Researcher: The target is ribonuclease VapC1 from Mycobacterium tuberculosis.

Target sequence: MDECVVDAAAVVDALAGKGASAIVLRGLLKESISNAPHLLDAEVGHALRRAVLSDEISEEQARAALDALPYLIDNRYPHSPRLIEYTWQLRHNVTFYDALYVALATALDVPLLTGDSRLAAAPGLPCEIKLVR

Starting nanobody, numbered sequentially along its chain: QVQLVESGGGLVQAGGSLRLSCAASRSNFELAFMGWYRQAPGKQRELVADIINARLTRYADSVKGRFTIARDNAKNTAYLQMNSLKPEDTAVYYCNAEERRSGFRELWGQGTQVTVSS

This is the structural model for those sequences.
Amino acid sequence: MDECVVDAAAVVDALAGKGASAIVLRGLLKESISNAPHLLDAEVGHALRRAVLSDEISEEQARAALDALPYLIDNRYPHSPRLIEYTWQLRHNVTFYDALYVALATALDVPLLTGDSRLAAAPGLPCEIKLVR
Amino acid sequence: QVQLVESGGGLVQAGGSLRLSCAASRSNFELAFMGWYRQAPGKQRELVADIINARLTRYADSVKGRFTIARDNAKNTAYLQMNSLKPEDTAVYYCNAEERRSGFRELWGQGTQVTVSS
Repeated sequence: MDECVVDAAAVVDALAGKGASAIVLRGLLKESISNAPHLLDAEVGHALRRAVLSDEISEEQARAALDALPYLIDNRYPHSPRLIEYTWQLRHNVTFYDALYVALATALDVPLLTGDSRLAAAPGLPCEIKLVR
Repeated sequence: QVQLVESGGGLVQAGGSLRLSCAASRSNFELAFMGWYRQAPGKQRELVADIINARLTRYADSVKGRFTIARDNAKNTAYLQMNSLKPEDTAVYYCNAEERRSGFRELWGQGTQVTVSS
């Protein structure tokens, strides 16, 4: 896999996860060109906040993850009107947030890297899904 | 640097057909979205159809069932098949595209005239 779009859950796992999937994700992201919509940064920040508030990670670990995030993902994309229109077309297949990543992956003709088995099982998606655990 | 070039416009009788083509000036240039807008005299430019990578399409309500957009990714070329043409389809048709690697940088063609006589 030479290039992908990556969702927020996969990025959080890569930055702050402790299991086998985190190791695999870090390796895949190191060896590929990674893409995401600008939304990614807000979603990652939100997930890290929740993890700190629930004592799953320390504030120092969350800070380190936030500092690493700009260097982990190679390219960011605006939520252009055209991208949003195609995201909207997918609203019955998946959530709007997930549909944004799917639409971006379709526009770039690359797989979507995710740890979400529900997203990977969703019918009718116009892009390839690469499930990691 | 990259130019979009439209072709296939012209004069046609109502009920007739035309096929528009839009090609990127360089065949190895990657485009994410390609589509067509049109503008009649005194009216605002409106979307006619567009296509994401050859997989998903959008159509204006006024053209659904009559127009079909298709794309050849290898040639960076989009086609608009226009059937059952009506005088109200008379307009300048503009090709539009968004570049993959430049954060979806927008490109416009110079336009091609379509005239439908009654």

All structures and binding outcomes here are computed, not measured.

What does mutating the binder's Phe33 to Glu, in CDR1, do?

Modeller: Predicted binding is greatly reduced. The ring lies against the target's Arg82, Leu83, Tyr86 and Ala107, whereas the mutant has no reliable placement. A carboxylate probably suits this partly nonpolar patch poorly.

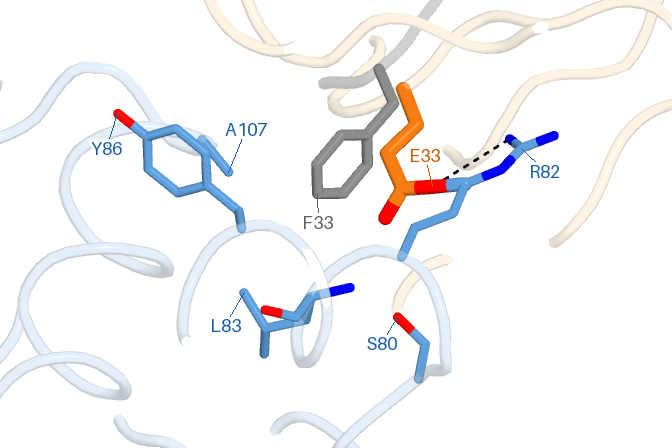
Phe33 to Glu near Arg82, Leu83 and Tyr86, with the old side chain gray, the new one orange and target residues blue. Each close-up shows one of several predicted models, with close polar atoms joined by dashes; the description keeps to bonds found in a majority of the models.

Researcher: What about Ile52 to Val and Asn53 to Gly in CDR2, with Arg101 to Lys in CDR3?

Modeller: This is expected to be a weaker binder. Originally, Ile52 touches target Tyr86, Thr106 and Ala107, Asn53 hydrogen-bonds to target Thr106 and Asp109, and Arg101 pairs with target Glu3. The mutant's position is uncertain, and no single mutation can be blamed.

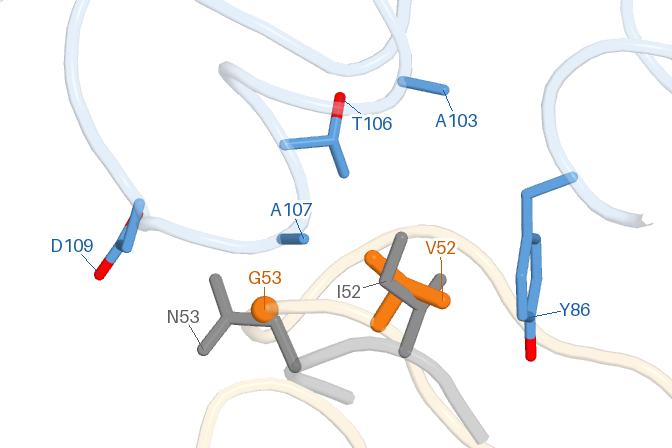
Ile52 to Val and Asn53 to Gly, near target Tyr86, Thr106 and Asp109.

Researcher: And Ala54 to Asn, in CDR2?

Modeller: Predicted binding is greatly improved, making this the running best. Neither residue touches the target consistently, so the contacts don't explain the gain.

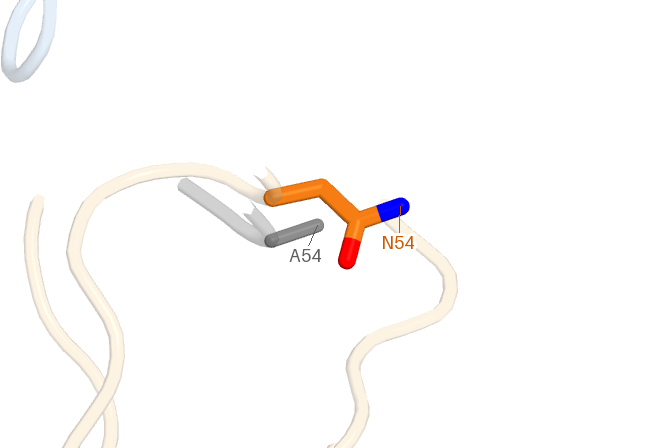
Ala54 to Asn, with no target residue close enough to draw.

Researcher: Suppose CDR2 also takes Ile52 to Ala, Asn53 to Ala and Leu56 to Tyr?

Modeller: Predicted binding improves, and all three join the running best. Ala53 lacks the old hydrogen bonds, but Asn54 now meets target Thr106 and Asp109. Tyr56 keeps target Tyr86 and Pro126, trading Leu90 for Thr106. Smaller neighbours may let the larger ring settle in.

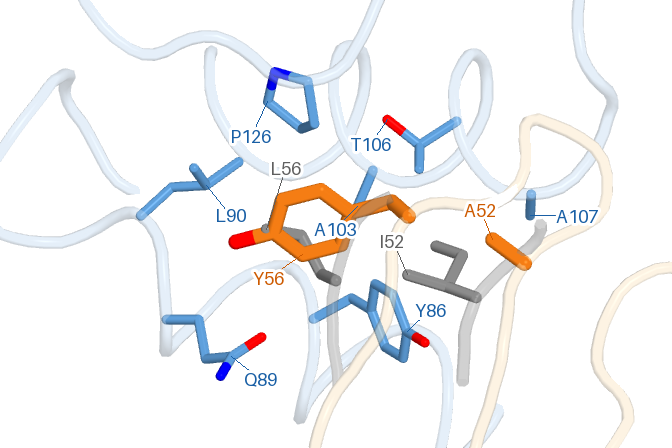
Leu56 to Tyr and Ile52 to Ala, near target Tyr86, Thr106 and Pro126.

Researcher: How about Arg58 to Ser in CDR2 with Phe104 to Asp in CDR3?

Modeller: A much weaker binder is expected, with no dependable docking. The mutations remove Arg58's salt bridge to target Glu85 and the ring covering target Tyr77, Leu104 and Leu108. That greasy surface probably disfavors aspartate, though either change could be responsible.

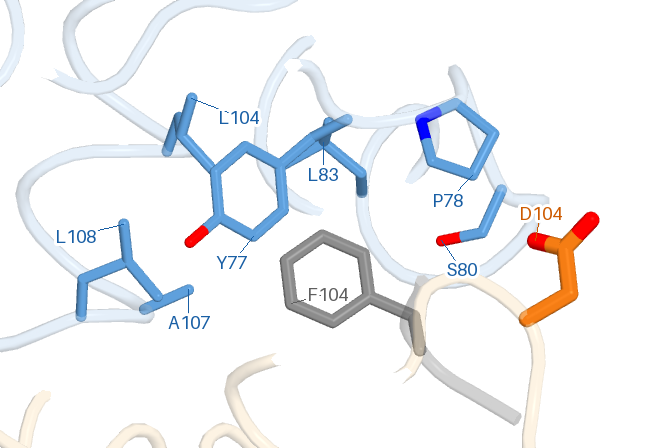
Phe104 to Asp, near target Tyr77, Leu104 and Leu108.

Researcher: Phe33 to Leu, with Asp50 to Pro in CDR2?

Modeller: Predicted binding is sharply reduced. Leucine misses target Leu83, which the ring reaches. Proline still touches target Tyr86, but cannot reproduce aspartate's hydrogen bond to it or the salt bridge with target Arg82.

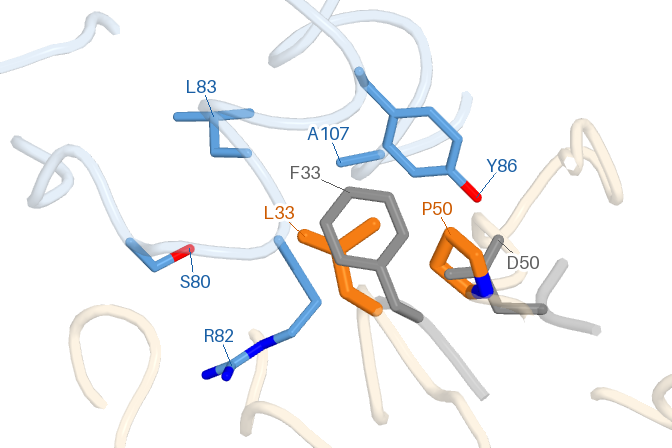
Phe33 to Leu and Asp50 to Pro, near target Arg82, Leu83 and Tyr86.

Researcher: What of Tyr56 to His, Arg58 to Gln and, in CDR3, Gly103 to Leu?

Modeller: Predicted binding is greatly reduced, and no convincing complex emerges. Tyr56 and Arg58 both rest on target Tyr86, while Gly103 grazes target Pro78. Lost packing or crowding by leucine could each contribute.

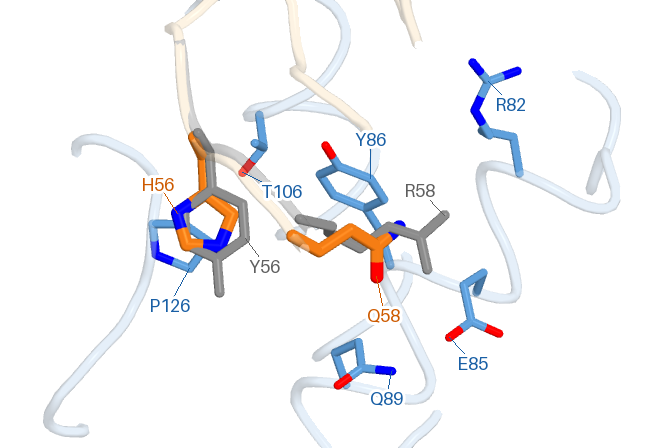
Tyr56 to His and Arg58 to Gln, near target Glu85, Tyr86 and Pro126.

Researcher: Ile51 to Thr alone, in CDR2?

Modeller: This is expected to be a far weaker binder. Both residues only brush target Tyr86, so direct contacts explain little. The effect may be indirect, since the binder's Arg100 loses its hydrogen bond to target Tyr77 and Phe104 leaves target Leu108.

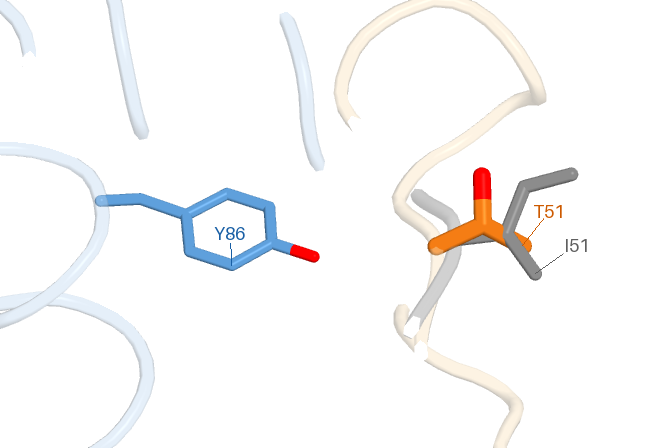
Ile51 to Thr, near target Tyr86.

Researcher: And Arg58 to Lys?

Modeller: Predicted binding is greatly reduced. Lysine preserves the salt bridge to target Glu85 and contact with Gln89, but not arginine's packing against Glu85 and Tyr86. The binder's Tyr37 and Arg100 also lose hydrogen bonds. Shape seems to matter more than charge here.

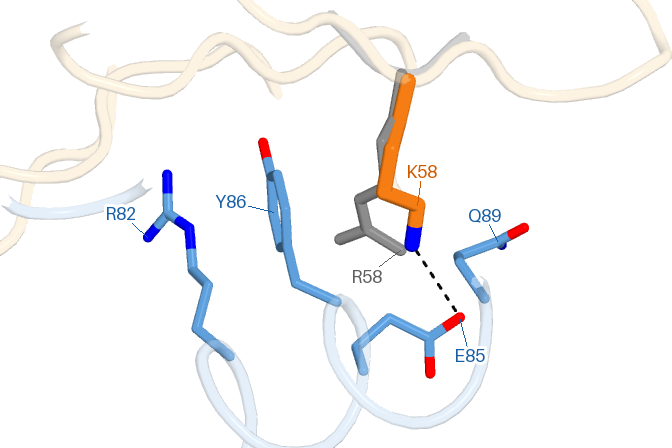
Arg58 to Lys, near target Glu85, Tyr86 and Gln89.

Researcher: What does Asp50 to Phe do?

Modeller: It reduces predicted binding. The ring still lies against target Arg82 and Tyr86, but lacks the carboxylate's salt bridge and hydrogen bond. New bridges to Arg82 from the binder's Glu98 and Glu106 apparently don't compensate.

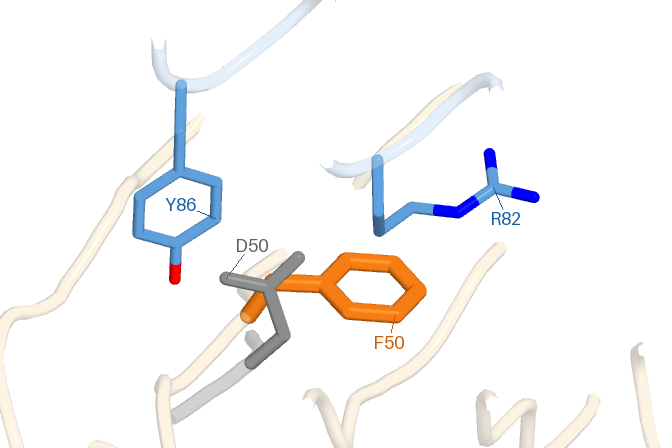
Asp50 to Phe, near target Arg82 and Tyr86.

Researcher: Arg58 to Ile, with Asn96 to Glu in CDR3?

Modeller: This is expected to be a stronger binder and becomes the running best. Ile58 gives up the salt bridge but still covers target Glu85, Tyr86 and Gln89, without putting positive charge beside target Arg82. Glu96 replaces a hydrogen bond to Arg82 with a salt bridge, while Asp50 loses its own. The backbone of binder residues 50 to 52 gains hydrogen bonds to Tyr86. Either mutation could drive the gain.

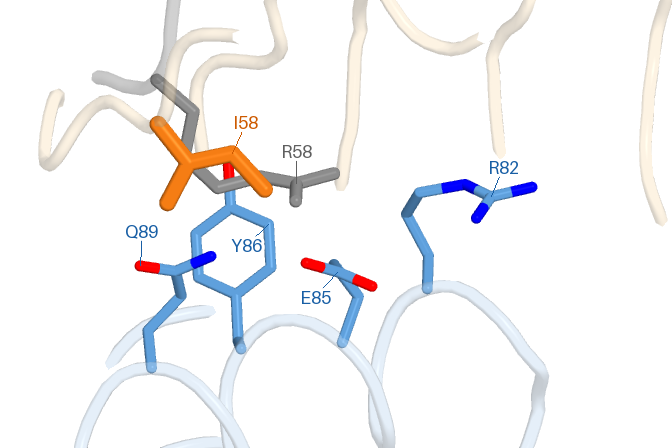
Arg58 to Ile, near target Arg82, Glu85, Tyr86 and Gln89.

Researcher: How about Met34 to Ile, Arg55 to Lys and Glu99 to Leu, one in each CDR?

Modeller: Predicted binding is reduced. None of these positions engages the target steadily, before or after. Altered loop shape may be responsible, as Glu98 loses its bridge to target Arg82, and Arg100 its hydrogen bonds to target Asn35 and Tyr77.

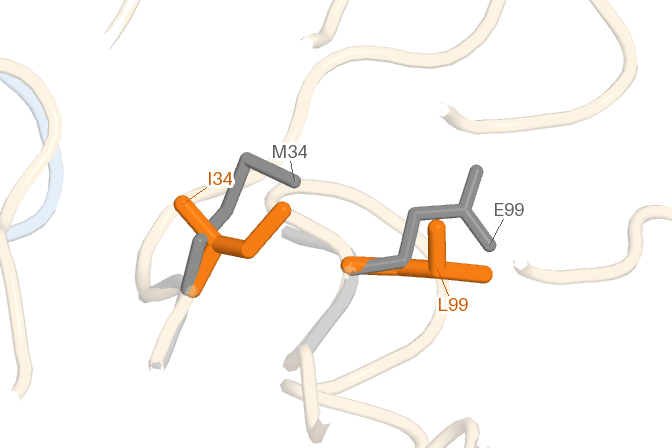
Met34 to Ile and Glu99 to Leu, with no target residue close enough to draw.

Researcher: Glu96 to Asn with Arg101 to Glu?

Modeller: Predicted binding is essentially unchanged, so the running best stays. Asn96 holds target Arg82 through a hydrogen bond instead of a salt bridge, and neither residue at 101 makes lasting contact.

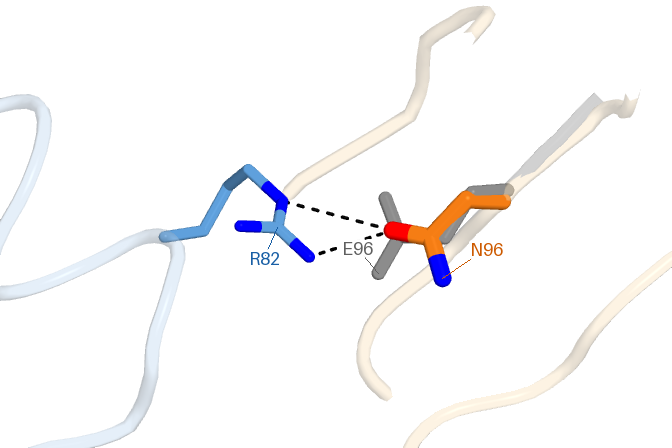
Glu96 to Asn, near target Arg82.

Researcher: And Glu96 to Asn with Phe29 to Val, in CDR1?

Modeller: Predicted binding is improved, and both enter the running best. Asn96 again hydrogen-bonds to target Arg82, and Glu98 gains a bond to that residue's backbone. The previous mutant shares both features, and position 29 has no steady contact either way, so these contacts leave the difference unexplained.

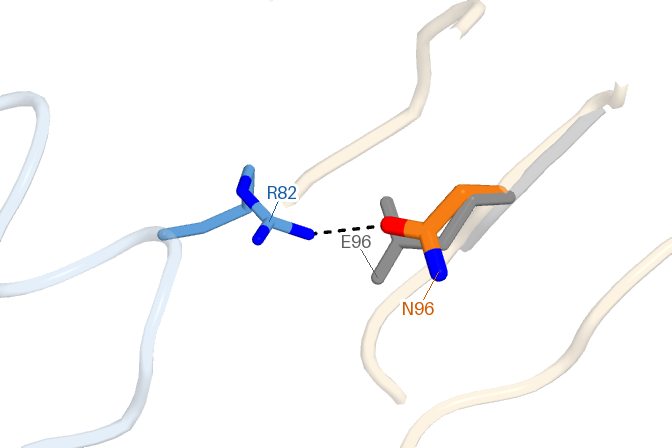
Glu96 to Asn, beside target Arg82.

Researcher: What about Ile58 to Gln with Asn96 to Asp?

Modeller: A much weaker binder is expected. Asp96 and Asp50 gain salt bridges to target Arg82, but Gln58 and framework Leu47 lose touch with target Glu85, and some backbone bonds to target Tyr86 disappear. Extra charge pairing apparently cannot replace that close fit.

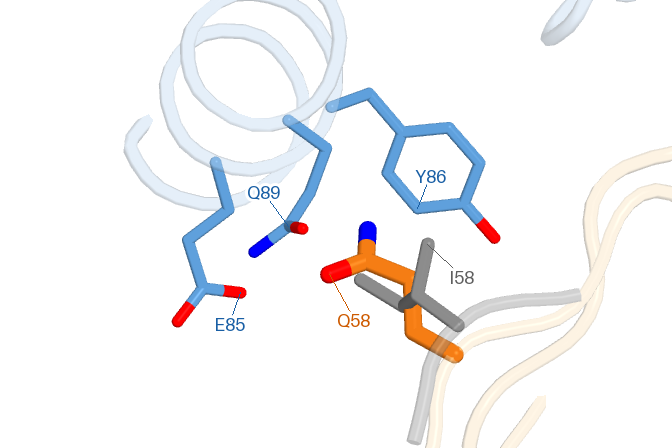
Ile58 to Gln, near target Glu85, Tyr86 and Gln89.

Researcher: Tyr56 to Val, with Arg100 to His and Glu106 to Leu in CDR3?

Modeller: Predicted binding is greatly reduced. Valine falls short of target Pro126. Histidine swaps the salt bridge with target Glu3 for a hydrogen bond and loses the bonds to Asn35 and Tyr77. Leucine cannot keep Glu106's charge pairing with target Arg82. Any of these losses may matter.

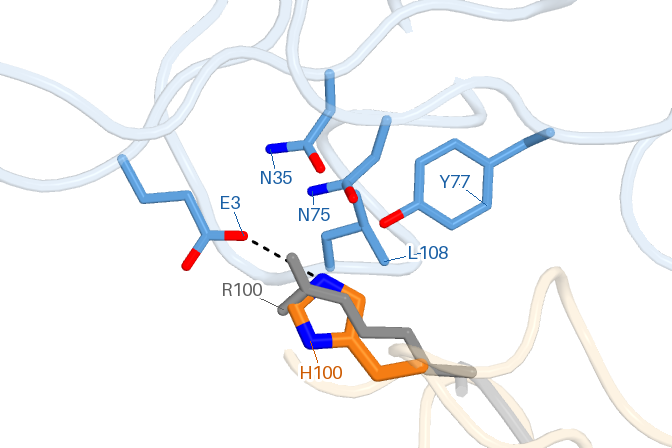
Arg100 to His, near target Glu3, Asn35 and Tyr77.

Researcher: Ala53 to Tyr, with Glu98 to Arg and Arg100 to Val in CDR3?

Modeller: This is expected to be a far weaker binder, and it cannot be placed reliably. Ala53 only skims the target, but Glu98 pairs with target Arg82, which arginine would probably repel. Valine also lacks Arg100's charge and reach toward target Glu3.

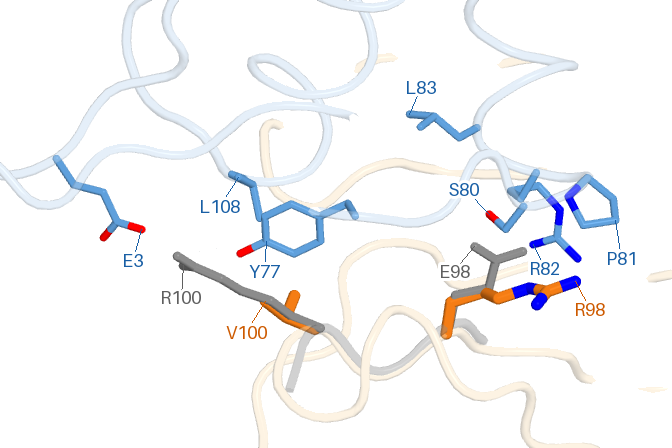
Arg100 to Val and Glu98 to Arg, near target Glu3, Tyr77 and Arg82.

Researcher: And Glu30 to Arg with Leu31 to Ile, in CDR1?

Modeller: Predicted binding is reduced. Position 30 shifts from grazing target Leu108 to grazing Glu3, while 31 makes no steady contact. The cost may be indirect, as Glu98 fits target Arg82 less closely and Phe104 leaves target Ser80.

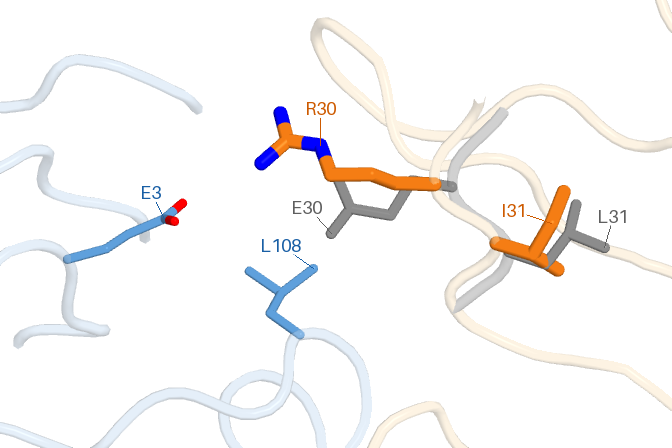
Glu30 to Arg and Leu31 to Ile, near target Glu3 and Leu108.

Researcher: Which design is best overall?

Modeller: The one carrying Phe29 to Val, Ile52 to Ala, Asn53 to Ala, Ala54 to Asn, Leu56 to Tyr and Arg58 to Ile, with position 96 back at Asn. It is expected to be a much stronger binder than the start, and its interface is confidently modelled.

Its sequence: QVQLVESGGGLVQAGGSLRLSCAASRSNVELAFMGWYRQAPGKQRELVADIAANRYTIYADSVKGRFTIARDNAKNTAYLQMNSLKPEDTAVYYCNAEERRSGFRELWGQGTQVTVSS

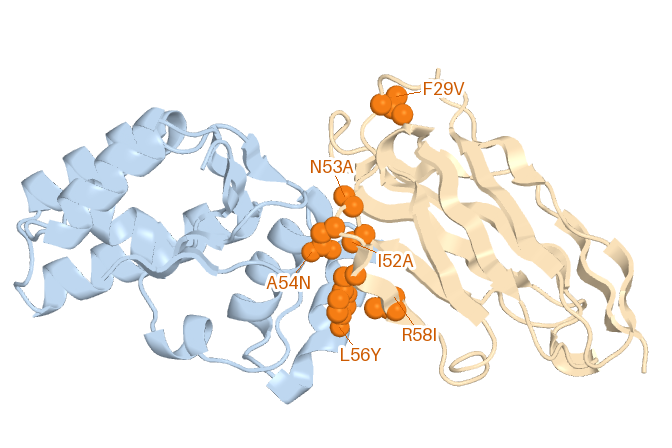
The final complex, with the target pale blue, the binder pale orange and side chains that differ from the start as orange spheres.

Researcher: What does this target want from a binder?

Modeller: The predictions favor surrounding target Arg82 and Tyr86. Around Arg82, they favor the binder's aromatic Phe33, acidic Asp50, Glu98 and Glu106, and hydrogen-bonding Tyr37 and Asn96. Around Tyr86, they favor close CDR2 backbone contact, small residues at 52 and 53 combined with Tyr56, and nonpolar Ile58, with Asn54 nearby in the loop. The binder's Arg100 supplies a long, charged reach to target Glu3, and Phe104 a ring for target Tyr77, Leu104 and Leu108. Several of these preferences rest on combined mutations.

The predictions disfavor acids replacing the binder's rings at 33 or 104, positive charge at 98, and residues at 58 that give up packing against target Glu85 or Tyr86. They also argue against treating positions with little contact, such as the binder's Ile51, as free to change.